# A nanobody against L antigen family member 3, mutation by mutation

The starting design is a nanobody that lays its second binding loop, CDR2, along a strand of its target, L antigen family member 3, and against a neighboring helix. All structures and effects on binding described here are computed predictions, not measurements.

Target sequence: MRWCLNRIPASTLSVPFRSPQDADIARGSLAPDAEPHRGVLRRELVVNGSYLAVRWTAEDPRILRISVLSFLDQLALVLRTIQRFGPPV

Starting binder: ELQLVESGGGLVQAGGSLTVSCAASGDLFDDDPMGWSRQAPGKERELVAEIFFGGVTLYADTVKGRFTISRDNAKNTLYLQMNSLKPEDTAMYYCAADQRRGGRTNKHWGQGTQVTVSG

The predicted pose of the binder on its target:
């Protein structure tokens, strides 16, 4: 396999929000019950203050990249929703 | 037409700090992703960090906490601040941008800047 490297890659995404409440709303919306690649991909979401930290570990960097990009698409939708129905600035 | 030019690489002692820069010229939006990858001799290119819309950042765990990616849209320049450098960080560092237009994404790469960490 082309992406089978010496070590399993891990990456962390940091998403800033205007408030801890918004970060937690996003976490709840983005934390599905099932992971499509269980066993080869792990995703963890943690809220730290006004930041959502998302950590991936995967055996295949290509699967990791695909999962990050898919998450970013979902995140864009959630951010638009929070901005429309969230607290006033 | 989009061009990416890295600069700021060099030789630094282990434990030291260095900032590399990437000047972008041409058609690139503020929300188009930009990032850094690196390639050591005999190894495949690996992701170091990316910056996305809304200040969203991604780091490889091997550099998290030591490296900081940032972007100055007024200057069309991407930065990577590297602190607590290790010999293992020695590599050619490449700037990348994802030019996103109408559902298409075109990935562009710079020529790279060498970072060498001795010690």
């Amino acid at each position: 396999m082309r992406w089978c490297l010496n070590r399993i890659p891990a990456s962390t995404l940091s998403v800033p929000f205007r408030s801890p409440q918004d970060a937690d709303i996003a976490r709840g919306s983005l934390a599905p019950d099932a992971e499509p690649h269980r066993g080869v991909l792990r995703r963890e979401l943690v809220v730290n203050g006004s930041y959502l930290a998302v950590r991936w570990t995967a055996e295949d960097p290509r699967i990791l990249r695909i999962s990050v990009l898919s998450f970013l698409d979902q995140l864009a939708l959630v951010l638009r929703t929070i901005q429309r129905f969230g607290p006033p600035v | 037409e989009l061009q990416l030019v890295e600069s700021g690489g060099g030789l630094v002692q282990a434990g030291g700090s260095l900032t590399v820069s990437c000047a972008a010229s041409g058609d690139l939006f503020d929300d188009d992703p930009m990032g850094w990858s690196r390639q050591a001799p005999g190894k495949e290119r690996e992701l170091v960090a990316e910056i996305f819309f809304g200040g969203v950042t991604l780091y490889a765990d091997t550099v998290k906490g030591r490296f900081t990616i940032s972007r100055d849209n007024a200057k069309n320049t991407l930065y990577l601040q590297m602190n607590s450098l290790k010999p293992e960080d020695t590599a050619m560092y490449y700037c990348a941008a994802d030019q996103r237009r109408g559902g298409r994404t075109n990935k562009h790469w710079g020529q790279g800047t060498q970072v060498t960490v001795s010690g």

Numbering is sequential along each chain and follows no antibody scheme. Binder Thr57, Tyr59 and Asp61 form backbone hydrogen bonds with target Ser14, Thr12 and Ala10, respectively. Binder Phe52, Phe53, Val56 and Leu58 cover a largely hydrophobic patch that includes target Leu13, Val15, Leu72, Leu75 and Leu79. Salt bridges join binder Glu50 and Asp98 to target Arg65, and binder Asp61 to target Arg55.

Each design mutates the parent sequence, meaning the best binder so far.

## Design 1: Leu58 to His, Asp98 to Gly

With histidine in place of Leu58 and glycine in place of Asp98, the binder is predicted to bind far less tightly. Leu58 lies against target Ser11, Thr12 and Leu13, while Asp98, in CDR3, pairs with target Arg65. The variant has no reliable pose, and either lost packing or lost charge could be responsible.

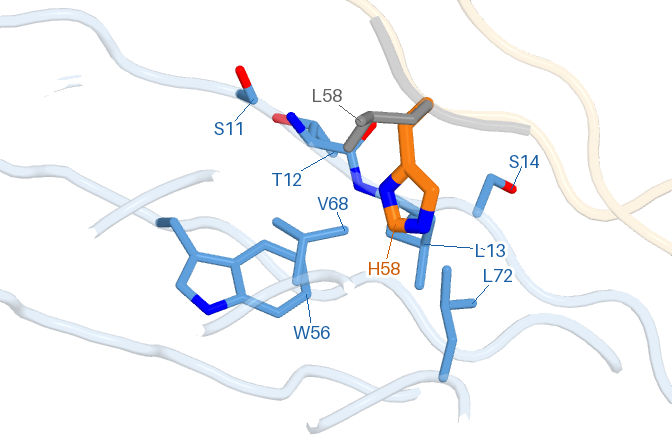
Histidine in place of Leu58, overlaid on the parent pose, with the old side chain gray, the new one orange and target residues, including Ser11, Thr12 and Leu13, blue. Throughout, dashed lines are the polar contacts of just the one model drawn; the description keeps to bonds found in a majority of the models.

## Design 2: Thr57 to Ile

With isoleucine in place of Thr57, the binder is expected to fall far short of the parent sequence. It cannot be placed with confidence. Thr57 bonds to target Ser14 through backbone atoms that isoleucine also has, so this contact does not explain the drop.

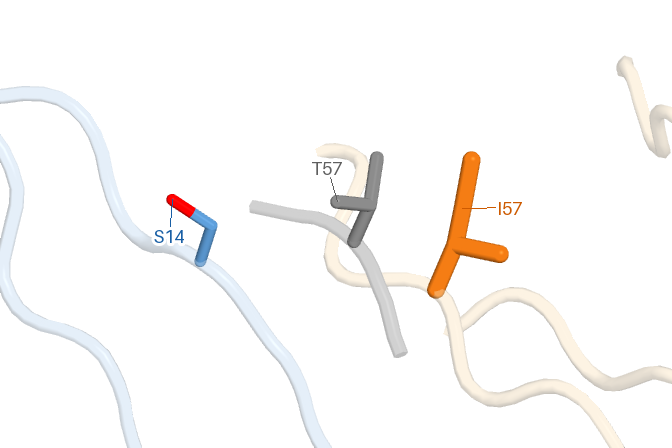
Isoleucine in place of Thr57, beside target Ser14.

## Design 3: Phe53 to Leu, Tyr59 to Asn

Leucine in place of Phe53, together with asparagine in place of Tyr59, is predicted to strongly disfavor complex formation. Phe53 covers Leu72, Leu75, Ala76 and Leu79 on the target helix, and Tyr59 bonds to the backbone of target Thr12. Leucine may cover the helix less fully, but the pose is uncertain and the two effects cannot be separated.

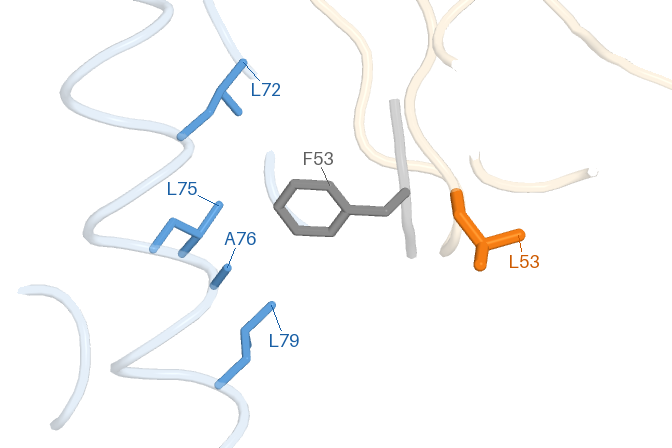
Leucine in place of Phe53, overlaid on the parent pose near target Leu72, Leu75, Ala76 and Leu79.

## Design 4: Phe53 to Tyr

Tyrosine in place of Phe53 makes a much looser predicted binder than the parent sequence. No dependable pose emerges. The only addition is a hydroxyl, which may be costly to bury against the nonpolar helix face without a hydrogen-bond partner.

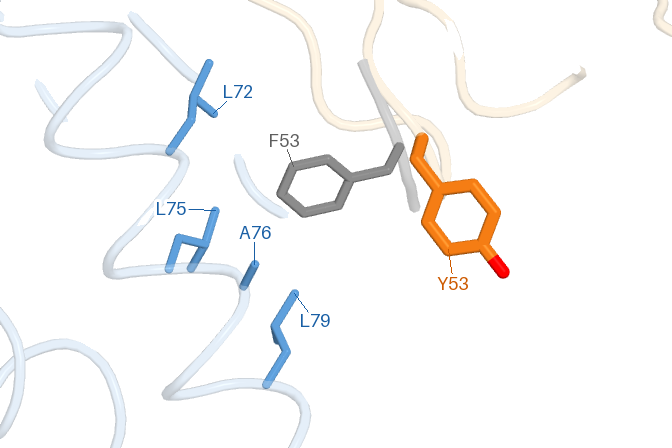
Tyrosine in place of Phe53, overlaid on the parent pose near target Leu72, Leu75, Ala76 and Leu79.

## Design 5: Val56 to Thr

Threonine in place of Val56 greatly weakens modelled binding. Valine nestles among target Leu13, Val15 and Leu75, whereas the variant finds no clear placement. Threonine has a similar shape but trades a methyl for a hydroxyl, suggesting that this site needs a nonpolar group.

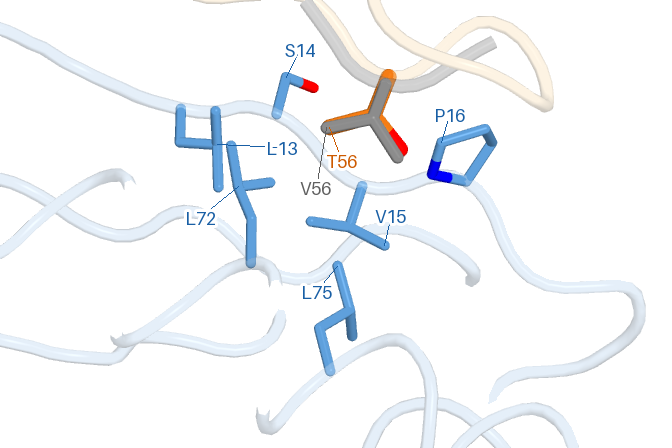
Threonine in place of Val56, overlaid on the parent pose near target Leu13, Val15 and Leu75.

## Design 6: Arg100 to Gly

According to the prediction, the variant with glycine in place of Arg100 binds far worse than the parent sequence. Arg100 has no consistent target contact, yet the pose becomes unreliable. The contacts offer no explanation, although glycine might make CDR3 more flexible.

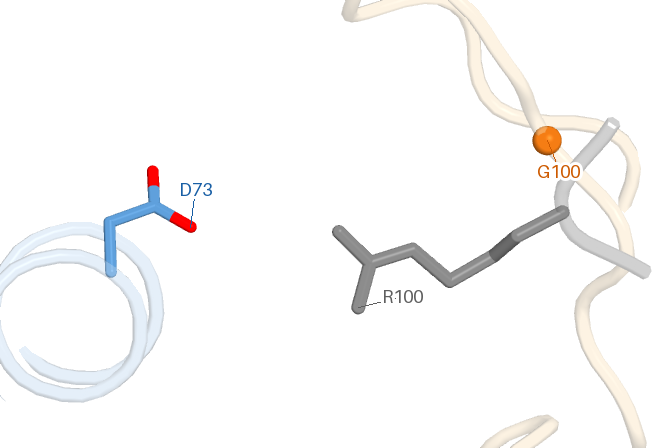
Glycine in place of Arg100, overlaid on the parent pose with target Asp73.

## Design 7: Gly55 to Tyr

With tyrosine in place of Gly55, the binder is predicted to bind more tightly. Glycine only grazes target Ser14 and Pro16, whereas tyrosine rests against Pro16, and binder Leu58 gains contact with target Trp56. Aromatic rings stack well on proline, which plausibly explains the gain. This design becomes the parent sequence.

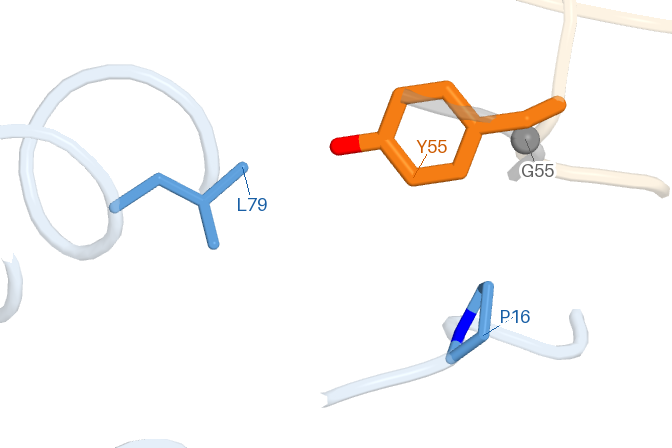
Tyrosine in place of Gly55, with target Pro16 and Leu79.

## Design 8: Thr57 to Trp, Asp98 to Tyr

With tryptophan in place of Thr57 and tyrosine in place of Asp98, the binder is expected to greatly underperform the parent sequence. One mutation adds bulk beside the backbone bond to target Ser14, and the other removes a charge paired with target Arg65. Either could matter, and there is no trustworthy pose to inspect.

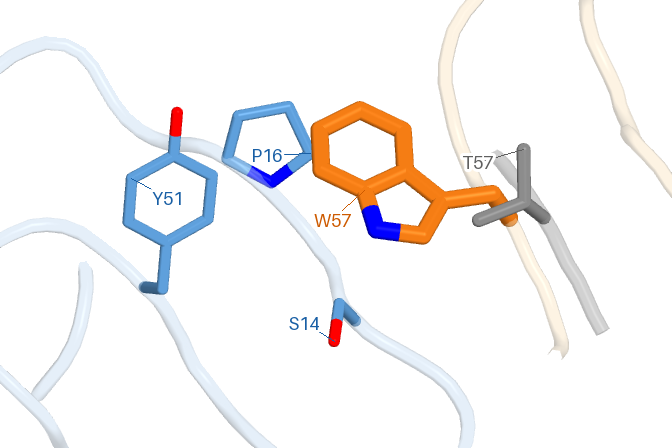
Tryptophan in place of Thr57, with target Ser14, Pro16 and Tyr51.

## Design 9: Phe52 to Tyr, Tyr59 to Asn

Tyrosine in place of Phe52, together with asparagine in place of Tyr59, is predicted to strongly favor complex formation. Position 52 still touches target Leu13 and Leu72, and position 59 keeps its backbone bond to target Thr12. The gains lie in the binder's framework: Ser37 hydrogen-bonds to target Asn6, while Arg45 leans on Asn6 and forms a backbone bond with target Arg7.

The unchanged local contacts do not explain this wider grip, and neither mutation can be credited alone. Both join Tyr55 in the new parent sequence.

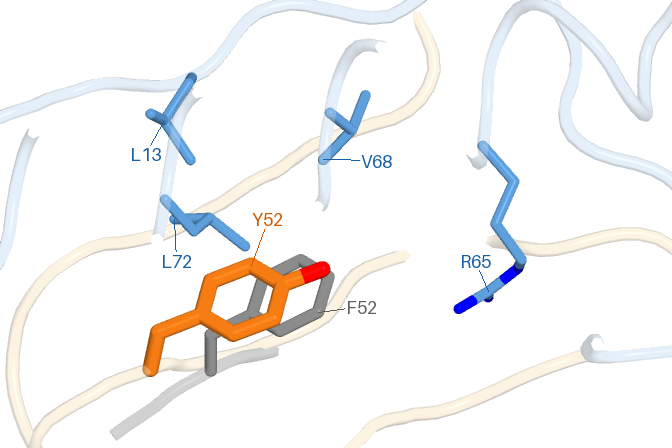
Tyrosine in place of Phe52, with target Leu13, Arg65, Val68 and Leu72.

## Design 10: Tyr52 to Asn, Leu58 to Pro

Asparagine in place of Tyr52 and proline in place of Leu58 make a far looser predicted binder than the parent sequence. The pose is unresolved. Asparagine removes the ring covering target Leu13 and Leu72. Proline replaces a side chain touching the target strand and Trp56 and, lacking a backbone NH, may also distort the binder's own strand.

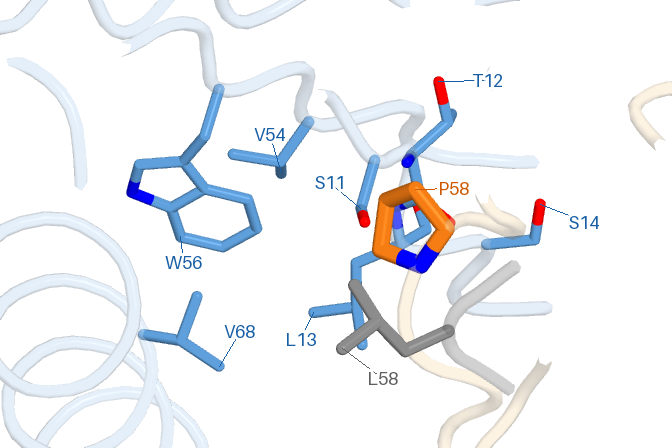
Proline in place of Leu58, overlaid on the parent pose near target Ser11, Thr12, Leu13 and Trp56.

## Design 11: Tyr52 to Val

Valine in place of Tyr52 sharply weakens computed binding. No convincing pose remains. Valine is hydrophobic but probably too short to span target Leu13 and Leu72 as phenylalanine and tyrosine do.

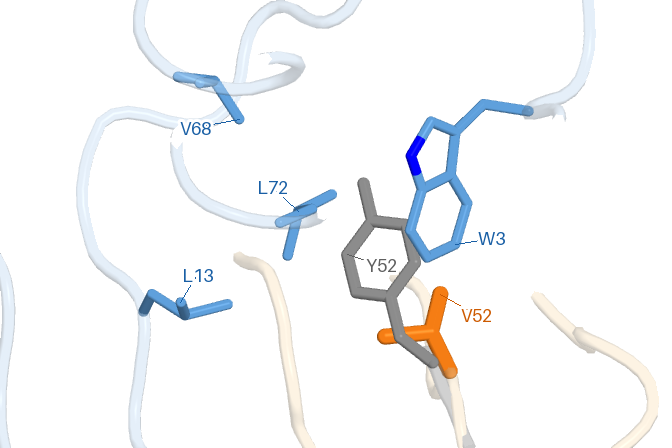
Valine in place of Tyr52, with target Trp3, Leu13, Val68 and Leu72.

## Design 12: Glu50 to Asp, Thr57 to Ile

According to the prediction, the variant with aspartate in place of Glu50 and isoleucine in place of Thr57 binds worse than the parent sequence. Glu50 no longer has a steady target contact in this parent, and aspartate adds none. Ile57 keeps the backbone bond to target Ser14, and binder Phe53 regains contact with target Leu72, which this parent lacks. However, binder Ser37 and Arg45 release target Asn6 and Arg7, a loss that may outweigh that gain.

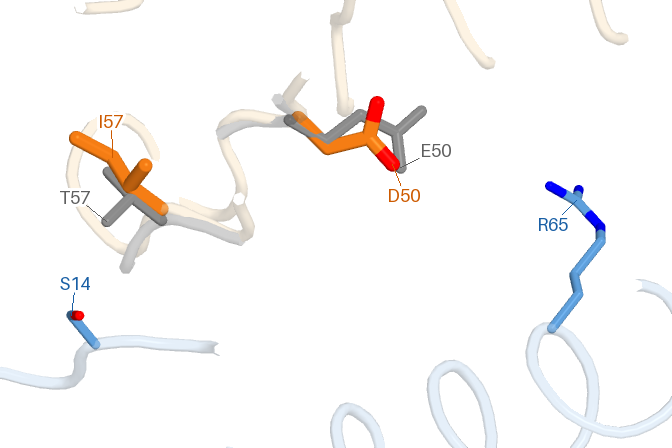
Isoleucine in place of Thr57 and aspartate in place of Glu50, with target Ser14 and Arg65.

## Design 13: Tyr55 to Phe

With phenylalanine in place of Tyr55, the binder is predicted to bind less tightly. In the parent sequence, Tyr55 touches target Pro16, Pro87 and Pro88 and hydrogen-bonds to Gln83. Phenylalanine touches target Pro16, Leu79 and Pro87 but loses the hydrogen bond, and binder Arg45 slips off target Asn6. The hydroxyl therefore seems to contribute something the ring alone cannot.

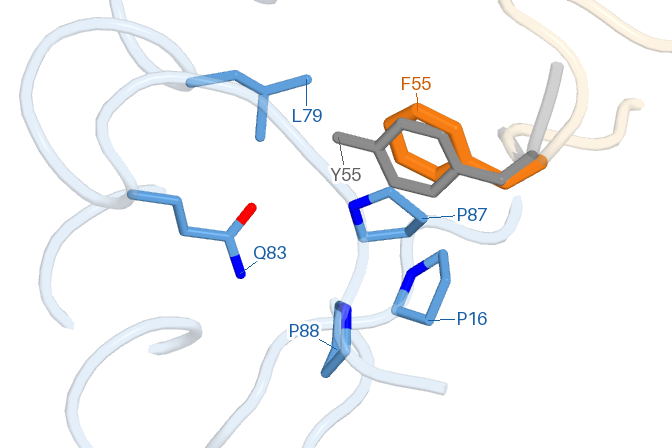
Phenylalanine in place of Tyr55, with target Pro16, Leu79, Gln83, Pro87 and Pro88.

## Design 14: Thr57 to Asn

With asparagine in place of Thr57, the binder is expected to trail the parent sequence by a wide margin. The backbone bond to target Ser14 survives, but the binder shifts, and its Ser37 and Arg45 lose target Asn6 and Arg7. Threonine may help set the orientation that lets the framework reach this loop.

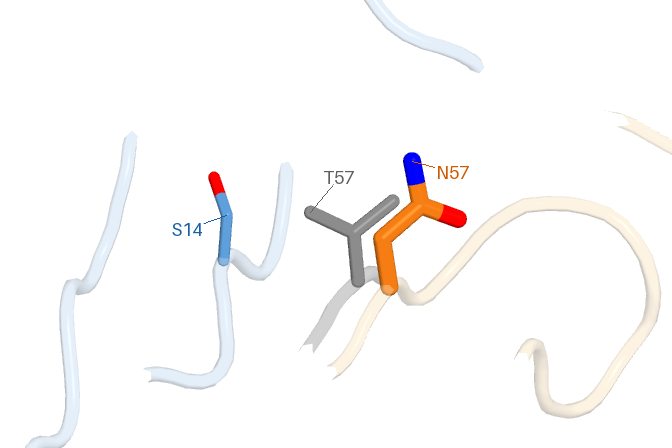
Asparagine in place of Thr57, beside target Ser14.

## Design 15: Tyr52 to Val, Phe53 to Trp

Valine in place of Tyr52, together with tryptophan in place of Phe53, is predicted to heavily disfavor complex formation. The pair removes bulk from target Leu13 and Leu72 and adds it beside Leu75, Ala76 and Leu79, leaving the pose in doubt. Valine alone is already very costly, so this shows only that tryptophan does not rescue it.

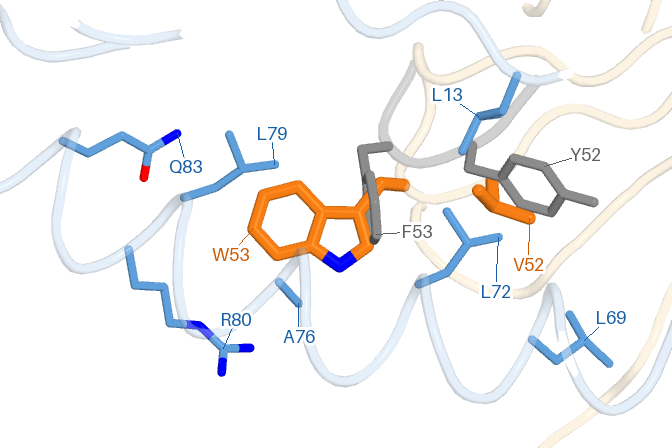
Tryptophan in place of Phe53 and valine in place of Tyr52, with target Leu13, Leu72, Ala76 and Leu79.

## Design 16: Thr57 to Tyr

Tyrosine in place of Thr57 makes a much looser modelled binder than the parent sequence. It keeps the backbone bond to target Ser14 and adds packing against that residue. Yet the binder moves, and its Ser37 and Arg45 again lose target Asn6 and Arg7. A local contact apparently comes at the expense of more valuable distant ones.

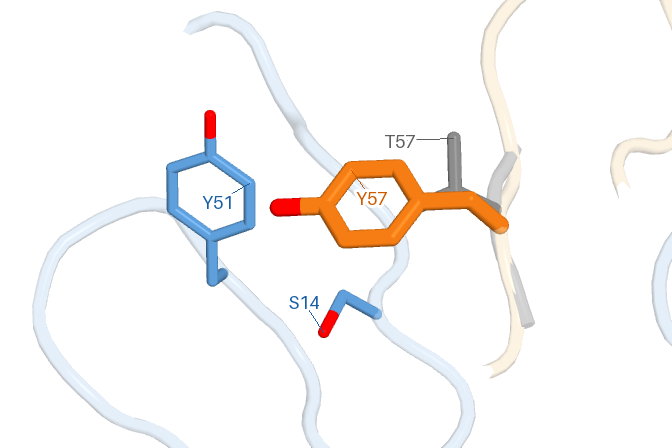
Tyrosine in place of Thr57, with target Ser14 and Tyr51.

## Design 17: Tyr55 to His, Leu58 to Arg

Histidine in place of Tyr55 and arginine in place of Leu58 severely weaken predicted binding. No credible pose emerges. Histidine may not reproduce tyrosine's reach to the target prolines and Gln83, while arginine brings a charge beside target Leu13 and Trp56. Either could be responsible.

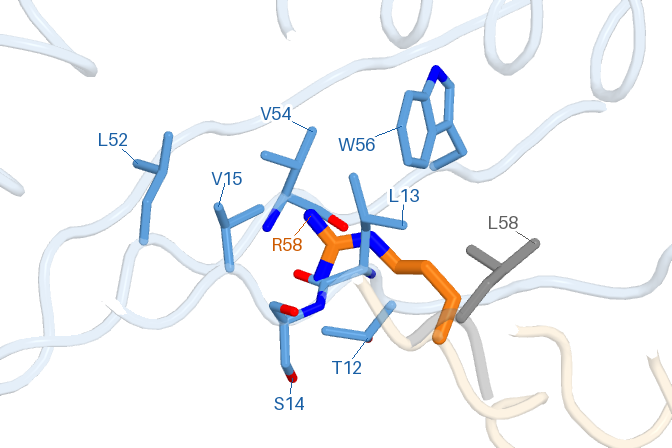
Arginine in place of Leu58, overlaid on the parent pose near target Thr12, Leu13 and Trp56.

## The resulting binder

Design 9 is the best overall, with far better predicted binding than the start. It carries tyrosine in place of Phe52, tyrosine in place of Gly55 and asparagine in place of Tyr59.

Final binder: ELQLVESGGGLVQAGGSLTVSCAASGDLFDDDPMGWSRQAPGKERELVAEIYFGYVTLNADTVKGRFTISRDNAKNTLYLQMNSLKPEDTAMYYCAADQRRGGRTNKHWGQGTQVTVSG

Its confidently modelled interface extends well beyond CDR2. Alongside binder Ser37 and Arg45, Glu46 forms a salt bridge with target Arg7, while binder Leu47, Lys107 and Trp109 touch target Ile8, Cys4 and Asn6, respectively.

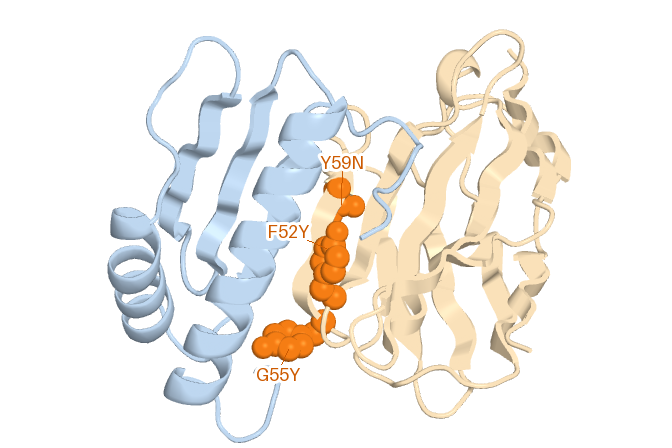
The final complex, with the target pale blue, the binder pale orange and the side chains of binder Tyr52, Tyr55 and Asn59 as orange spheres.

## What this target wants from a binder

The predictions favor backbone pairing from binder positions 57, 59 and 61 to target Ser14, Thr12 and Ala10, flanked by hydrophobic packing. That packing comes from an aromatic ring at binder position 52, phenylalanine at 53 against the helix, and nonpolar Val56 and Leu58 against the strand. At 55 they favor tyrosine, which reaches both the target prolines and Gln83. Tyr52 and Asn59 are favored as a pair, accompanied by a framework grip on target Asn6 and Arg7.

The predictions argue against a small side chain at binder position 52, a hydroxyl at 53 or 56, and glycine at 100. Replacing Leu58 also looks unfavorable, though it is only tested alongside other mutations. Every design that replaces Thr57 fares worse, even when its backbone bond survives, so the predictions favor keeping that threonine and avoiding changes that pull the framework away from the target loop.